# Nanobody changes against a diphthamide synthase domain-containing protein

The nanobody covered a surface of this diphthamide synthase domain-containing protein where a helix exposes tryptophan, leucine and methionine, flanked by loops offering backbone hydrogen bonds.

Target: MKVAVLASGGKDSTYASWWALMQGWSLEVMITVKITGDDSMMFQLQNTEIAEFQAKSIGVEWLKVNSSGIENDEIDELEDAIREFGGALDAIVVGALRSDYQKTRIERMCERLNLISFCPLWHHSPTEHMNSLIEHGFDVRIVSVSSEGLDQRWLGEKITKESLEELTILSNKFRFNLDGEGGEFETITLDAPHFKKTIICEGEKTWNGVRGVWDITKIQLSP

Starting nanobody, the first baseline: QVQLVESGGGLVQAGGSLRLSCAASGRTDIIAAMGWFRQAPGKEREIVGAIEWDGGSTYYADSVRGRVTISRDYAQNTVYLQMNSLKPEDTAVYYCAAAQVQRTRRGGVSYTYKYWGQGTQVTVSS

The two are predicted to dock like this:
Amino acid sequence: MKVAVLASGGKDSTYASWWALMQGWSLEVMITVKITGDDSMMFQLQNTEIAEFQAKSIGVEWLKVNSSGIENDEIDELEDAIREFGGALDAIVVGALRSDYQKTRIERMCERLNLISFCPLWHHSPTEHMNSLIEHGFDVRIVSVSSEGLDQRWLGEKITKESLEELTILSNKFRFNLDGEGGEFETITLDAPHFKKTIICEGEKTWNGVRGVWDITKIQLSP
Amino acid sequence: QVQLVESGGGLVQAGGSLRLSCAASGRTDIIAAMGWFRQAPGKEREIVGAIEWDGGSTYYADSVRGRVTISRDYAQNTVYLQMNSLKPEDTAVYYCAAAQVQRTRRGGVSYTYKYWGQGTQVTVSS
Repeated sequence: MKVAVLASGGKDSTYASWWALMQGWSLEVMITVKITGDDSMMFQLQNTEIAEFQAKSIGVEWLKVNSSGIENDEIDELEDAIREFGGALDAIVVGALRSDYQKTRIERMCERLNLISFCPLWHHSPTEHMNSLIEHGFDVRIVSVSSEGLDQRWLGEKITKESLEELTILSNKFRFNLDGEGGEFETITLDAPHFKKTIICEGEKTWNGVRGVWDITKIQLSP
Repeated sequence: QVQLVESGGGLVQAGGSLRLSCAASGRTDIIAAMGWFRQAPGKEREIVGAIEWDGGSTYYADSVRGRVTISRDYAQNTVYLQMNSLKPEDTAVYYCAAAQVQRTRRGGVSYTYKYWGQGTQVTVSS
């Protein structure tokens, strides 16, 4: 099976790329949609350029798709980029957790492209997923927070057994999604089992009292 | 260039346990991952789980999660599949496979399960 992965740079899309390799499939390209506007219903806004370095570390081609983030245009722009890739694909793999909006639009796009869609994390338990990332050696860092209970100290925080325990307590108290599905936080992945090199990054943290962002300004692969 | 030999299959009652072994020989330096697969009569072969050879990270299919454990003896080039709480639907021929990293024609990456054992029968009676 020849697949493309929609790569946001976050934990879920990185897991999806690893999952695809574990099936014995060929990962032909990692595709990142970069939103040039200030909002999107489909795609992550923060630090998506890390996905280029993830692709380099895995040893796979990276395809960047620029989008304004306007509803429906985002999917058409992605679809056009996949057509131009040359049709060597059998399937698209995505890291969607529970968003019917994302899943339905990707499925419909795949139908138009004559591709299969796979969503390996669909409705998986948040606790099991977050623990699995830790157990399998994913280096996951929080890069944005926008929920009551999450403050600026979480920016850049690595998801470990200890920090996940604290995050779980906060998630229960403030009723946000432990896996960030609702956008309560966003992540990047700096290392995973299929990475040949780790990613080293630096950035600036900003906080406005209710939202925080770790804006990555320098990215490199380990020596 | 890699030879795989499975052992440990047999007949077991539902709720029982079984441990499968897979010994690798030959060019084991090219192994990126070891996988366990199974094929029930009239069904397609499916992955049960896998282990990354160097890092030891394990993957389990949803159908067996919580009931199986994959481990390795890196020095002996051997992987194990410990199966617990066996069910009649676990009845299948179980295969060990070894993957190597390959580049695809378009510059992609594959964990190609290129080397396969002969398989070992597991039968779970109710």

All structures and outcomes here are computed predictions, unverified by measurement. Numbering is sequential along each chain, with no antibody scheme, and residues are the nanobody's unless labelled as the target's.

## Round 1: E to L at position 52, S to Y at 110, Y to M at 113

The thing to know about this trio is that it greatly weakened the predicted interaction. In the baseline, E52 in CDR2 hydrogen-bonded to target W18, while S110 and Y113 in CDR3 bonded to target S26 and the target M22 backbone, respectively. The variant had no reliable pose, leaving the cause unclear.

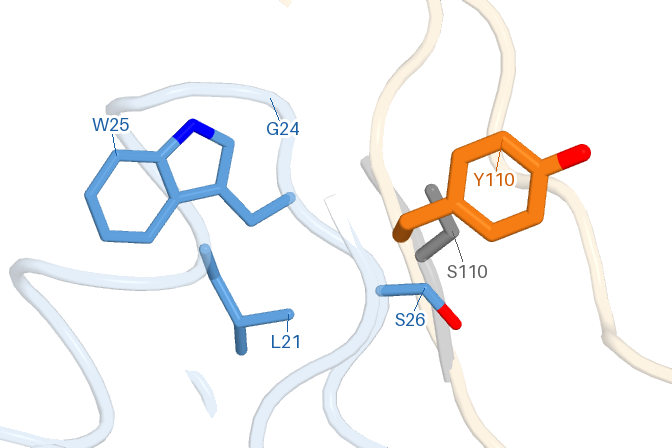
S to Y at position 110 near target W25 and S26, with the old side chain gray, the new orange and the target blue. The close-ups each come from a single predicted structure, whose polar contacts are dashed; the text follows the consensus of the predictions, so the two can differ.

## Round 2: T to H at position 58, R to I at 106, Y to W at 111

Against the baseline, the predicted outcome was a large loss. T58's backbone had bonded to target H136, R106 had engaged target F85, and Y111 had rested on target L21 and M22. Tryptophan may have been too bulky there, but no dependable pose emerged.

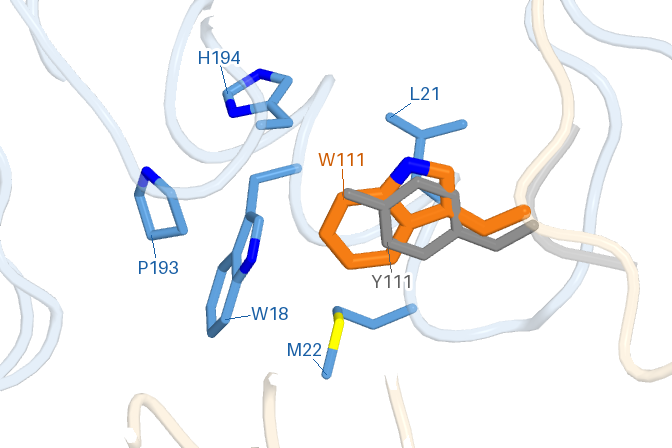
Y to W at position 111 near target L21 and M22.

## Round 3: E to D at position 52, R to H at 106, S to D at 110

These changes appeared to impair modelled binding. Shorter side chains at 52 and 106 might have missed their hydrogen bonds to target W18 and F85, and D110 put a charge where serine had met target S26. The pose was uncertain.

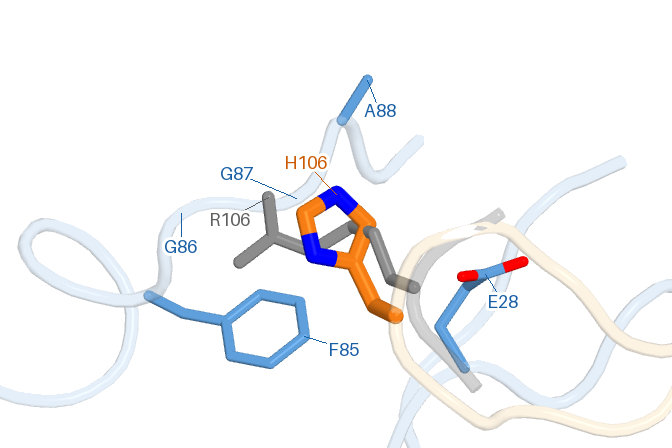
R to H at position 106 near target E28 and F85.

## Round 4: Y to T at position 59

Bottom line on threonine here: much better predicted binding. Y59 in CDR2 had lain across target W18, W19 and M22. T59 kept the first and last, while E52 and S57 gained packing against target W18. Removing the ring probably let the loop settle against the helix. This became the baseline.

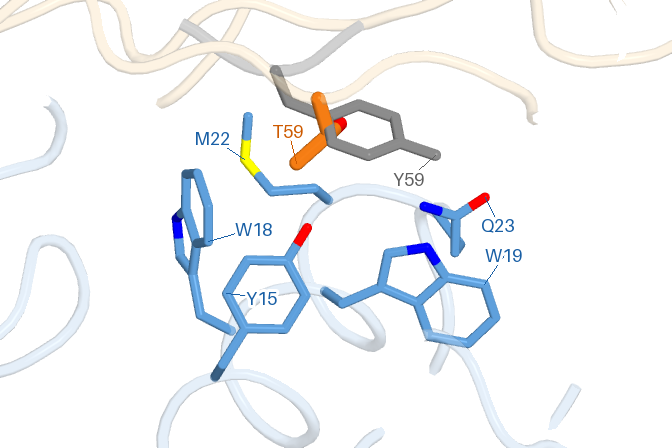
Y to T at position 59 near target W18, W19 and M22.

## Round 5: S to R at position 57, V to G at 109, Y to F at 113

In silico, affinity declined sharply. S57, V109 and Y113 had bonded to the target backbone at H136, L27 and M22, respectively. Phenylalanine lacks tyrosine's bonding hydroxyl, arginine is far larger than serine, and glycine loosens a loop. Any could have mattered, and the variant could not be placed reliably.

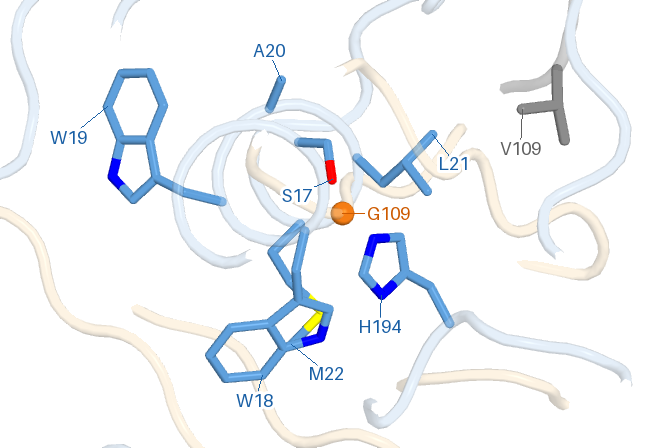
V to G at position 109, overlaid on the earlier pose, with target L21 and M22.

## Round 6: E to S at position 52, G to S at 108

Note that this pair was expected to strengthen the complex. S52 gave up glutamate's hydrogen bond to target W18 and only grazed the surface. S108 settled against target E28, which T104 released. Elsewhere, A33 in CDR1 reached target M22, and R103 bonded to the target I58 backbone, though near the like-charged target K196. Neither change was tested alone, and both entered the baseline.

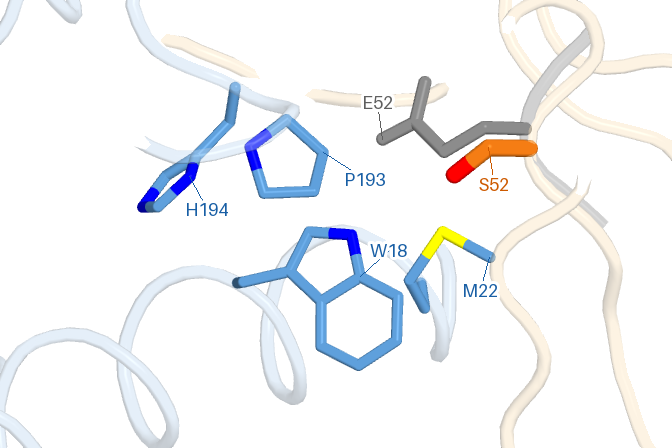
E to S at position 52 near target W18, M22 and P193.

## Round 7: S to I at position 57

The thing to know about isoleucine here is that it greatly weakened the predicted interaction. It kept contact with target W18 and H136, added target F138, and bonded to target H136 through its own backbone. Serine's side-chain bond to the target backbone was gone, however, and extra hydrophobic contact apparently could not compensate.

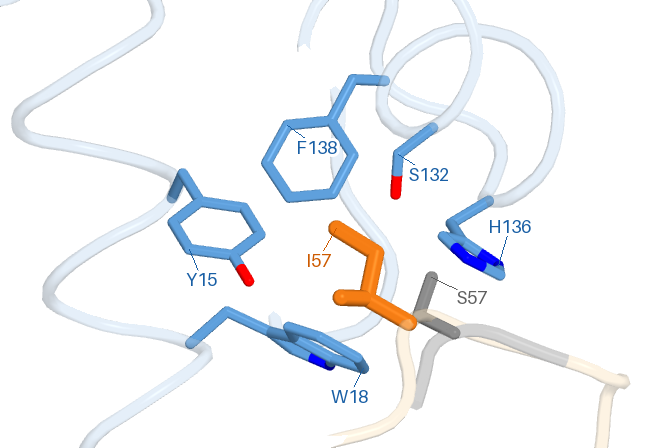
S to I at position 57 near target W18, H136 and F138, with the old binder overlaid on the new pose.

## Round 8: A to Q at position 33, R to M at 103, V to I at 109

The computed outcome, relative to the baseline, was a heavy loss. A33 had touched target M22, R103 had bonded to target I58, and V109 had nestled among target L21, I58, G59 and V60. Crowding by glutamine or loss of arginine's bond was plausible, but there was no trustworthy pose to check.

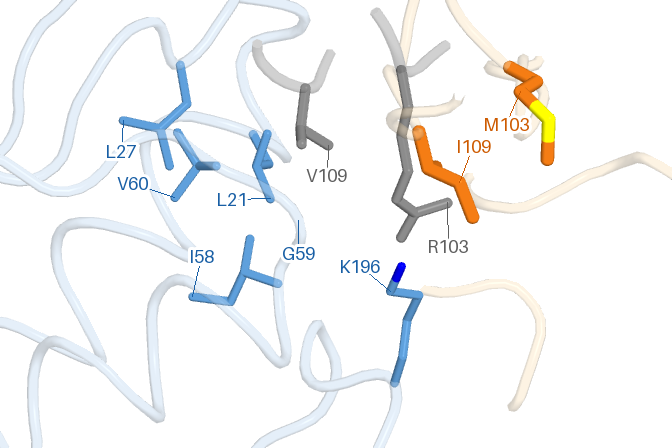
V to I at position 109 and R to M at 103, overlaid on the earlier pose, near target L21, I58 and K196.

## Round 9: S to Q at position 108, S to D at 110, Y to T at 111

Bottom line on these CDR3 changes: much poorer predicted binding. The serines had touched target E28 and S26, and Y111 had covered target L21 and M22. Threonine would probably cover less of that hydrophobic patch, although the variant's placement was unresolved.

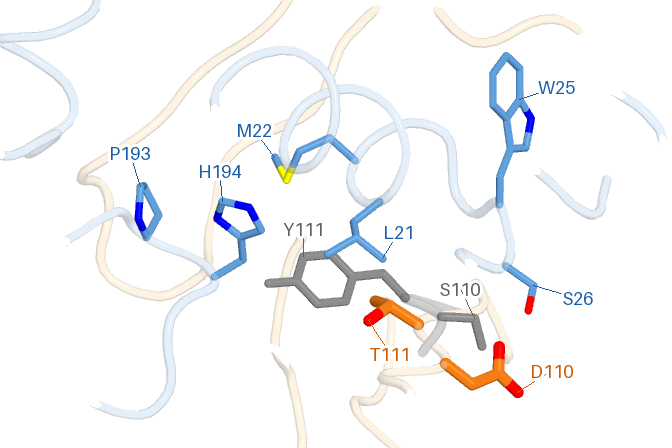
Y to T at position 111 and S to D at 110, overlaid on the earlier pose, near target L21, M22 and S26.

## Round 10: A to I at position 50

In silico, affinity fell far below the baseline. A50 in CDR2 had only brushed target M22, and the variant found no convincing pose. Light contact need not mean spare room, and the branched side chain may not have fitted.

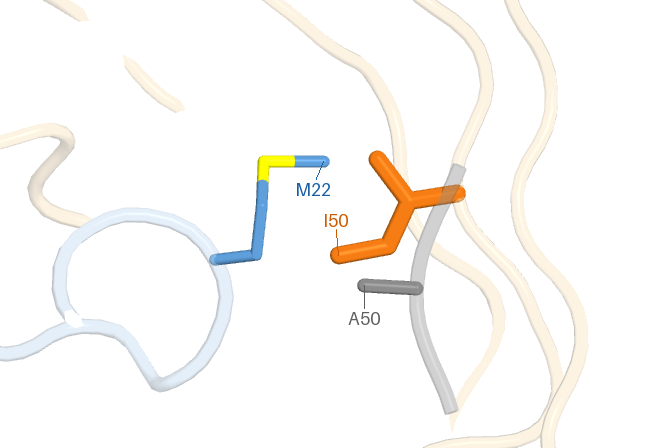
A to I at position 50 near target M22.

## Round 11: G to K at position 107, S to G at 108, Y to F at 111

This set was expected to weaken the complex considerably. K107 kept the backbone bond to target E61, and F111 still covered target L21 and M22. G108 lost its packing on target E28, which T104 picked up again, while R103 and V109 both let go of target I58. That CDR3 rearrangement may explain the loss, but no single change could be blamed.

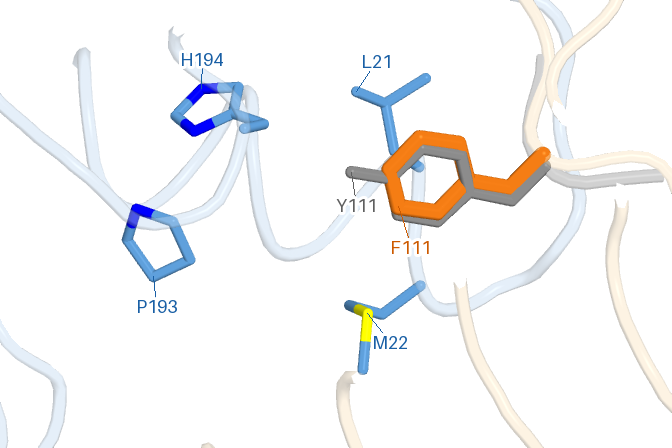
Y to F at position 111 near target L21 and M22.

## Round 12: T to V at position 59, T to S at 104, V to I at 109

The thing to know here is that the predicted interaction strengthened. V59 replaced a hydroxyl with a methyl and touched target W19 as well as W18 and M22. I109 kept its backbone bond to target L27 and gained packing there, while losing it on target G59. Position 104 made no steady contact before or after. Better hydrophobic fit was a likely reason, and all three entered the baseline together.

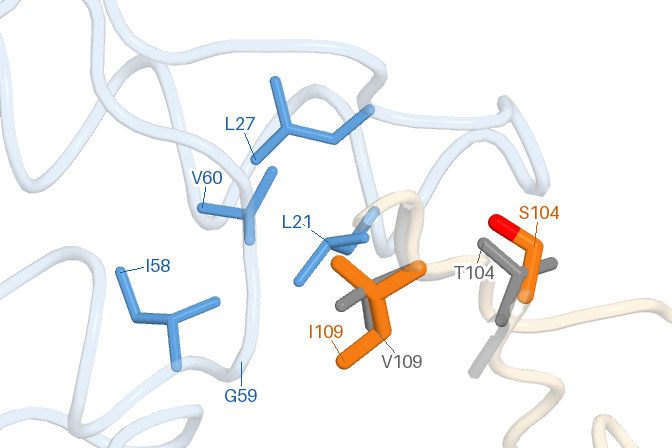
V to I at position 109 and T to S at 104, with target L21, L27, I58 and V60.

## Round 13: S to T at position 52, S to T at 57, S to N at 110

Against the new baseline, the modelled outcome was a large loss. T52 made fuller contact with target W18 and M22, and N110 stayed on target S26. T57 added target P193 but, despite its hydroxyl, lost the bond to the target H136 backbone. As in round 7, that bond was a suspect.

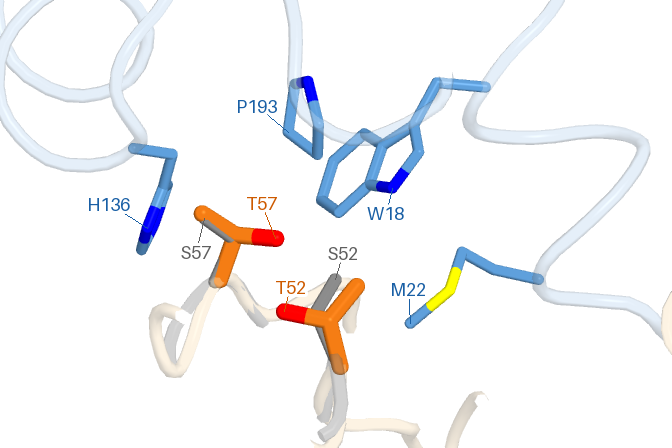
S to T at positions 57 and 52 near target W18, M22 and H136.

## Round 14: Y to L at position 113

Leucine appeared to impair predicted binding severely. Y113 had lain against target Q23 and G24 and hydrogen-bonded to the target M22 backbone. Leucine has neither the reach nor the hydroxyl, a likely explanation, though no firm pose emerged.

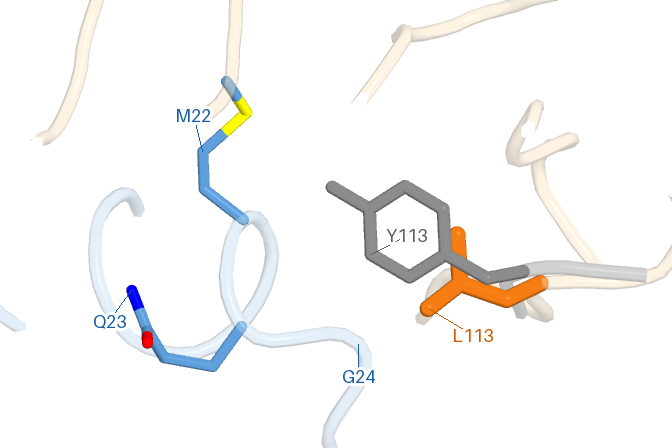
Y to L at position 113, overlaid on the earlier pose, near target M22, Q23 and G24.

## Round 15: G to L at position 107

Bottom line on this change: far poorer computed binding. G107 had paired backbone to backbone with target E61. The variant adopted a different pose, with L107 against another patch around target N208 and V213. Since lysine had preserved the original bond, losing glycine alone did not explain the move.

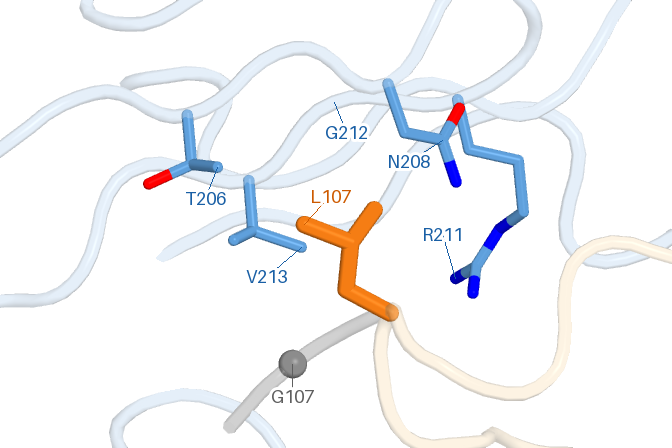
G to L at position 107 near target N208, R211 and V213, with the old binder overlaid on the new pose.

## Round 16: A to W at position 50, S to N at 108, Y to N at 113

In silico, affinity dropped steeply, and no reliable pose emerged. S108 had touched target E28, and A50 and Y113 had both bordered target M22. Enlarging position 50 and replacing Y113 had each fared badly alone, so either may have contributed.

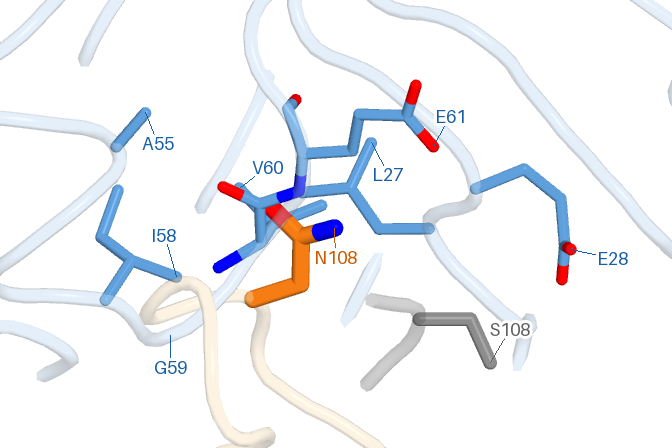
S to N at position 108, overlaid on the earlier pose, near target L27, E28 and V60.

## Round 17: R to F at position 103, R to K at 106

This pair was expected to weaken the complex greatly. F103 rested against target K196, removing the like-charge pairing but also arginine's bond to the target I58 backbone. Position 106 only skimmed the target either way, so the lost bond was the likelier cause.

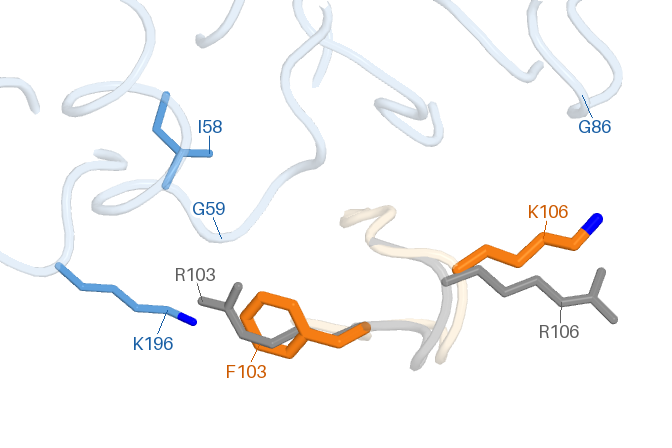
R to F at position 103 and R to K at 106 near target I58, G86 and K196.

## What this target wants from a binder

The best design came from round 12 and was predicted to bind far better than the start. It carried S52, V59, S104, S108 and I109.

Final nanobody: QVQLVESGGGLVQAGGSLRLSCAASGRTDIIAAMGWFRQAPGKEREIVGAISWDGGSTVYADSVRGRVTISRDYAQNTVYLQMNSLKPEDTAVYYCAAAQVQRSRRGSISYTYKYWGQGTQVTVSS

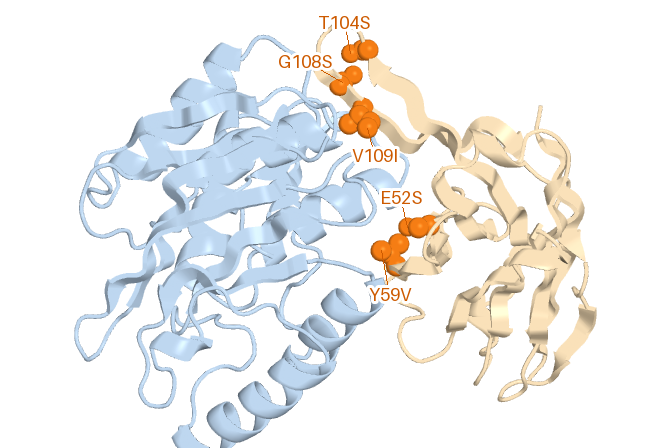
The final complex, with the target pale blue, the nanobody pale orange and changed side chains as orange spheres.

The predictions favored a compact residue at 59 against target W18 and M22, the only gain traced to a single change. They also favored designs with a branched hydrophobic residue at 109 among target L21, L27, I58 and V60, tyrosine at 111 over the helix, and serines at 52 and 108, though those positions were only changed in combination.

Around that core, the favored designs held the target backbone through the side chains of S57, Y113 and R103 and the backbones of G107 and residue 109. The predictions argued against bulk at 50, leucine at 107, and trading those hydrogen bonds for extra hydrophobic contact.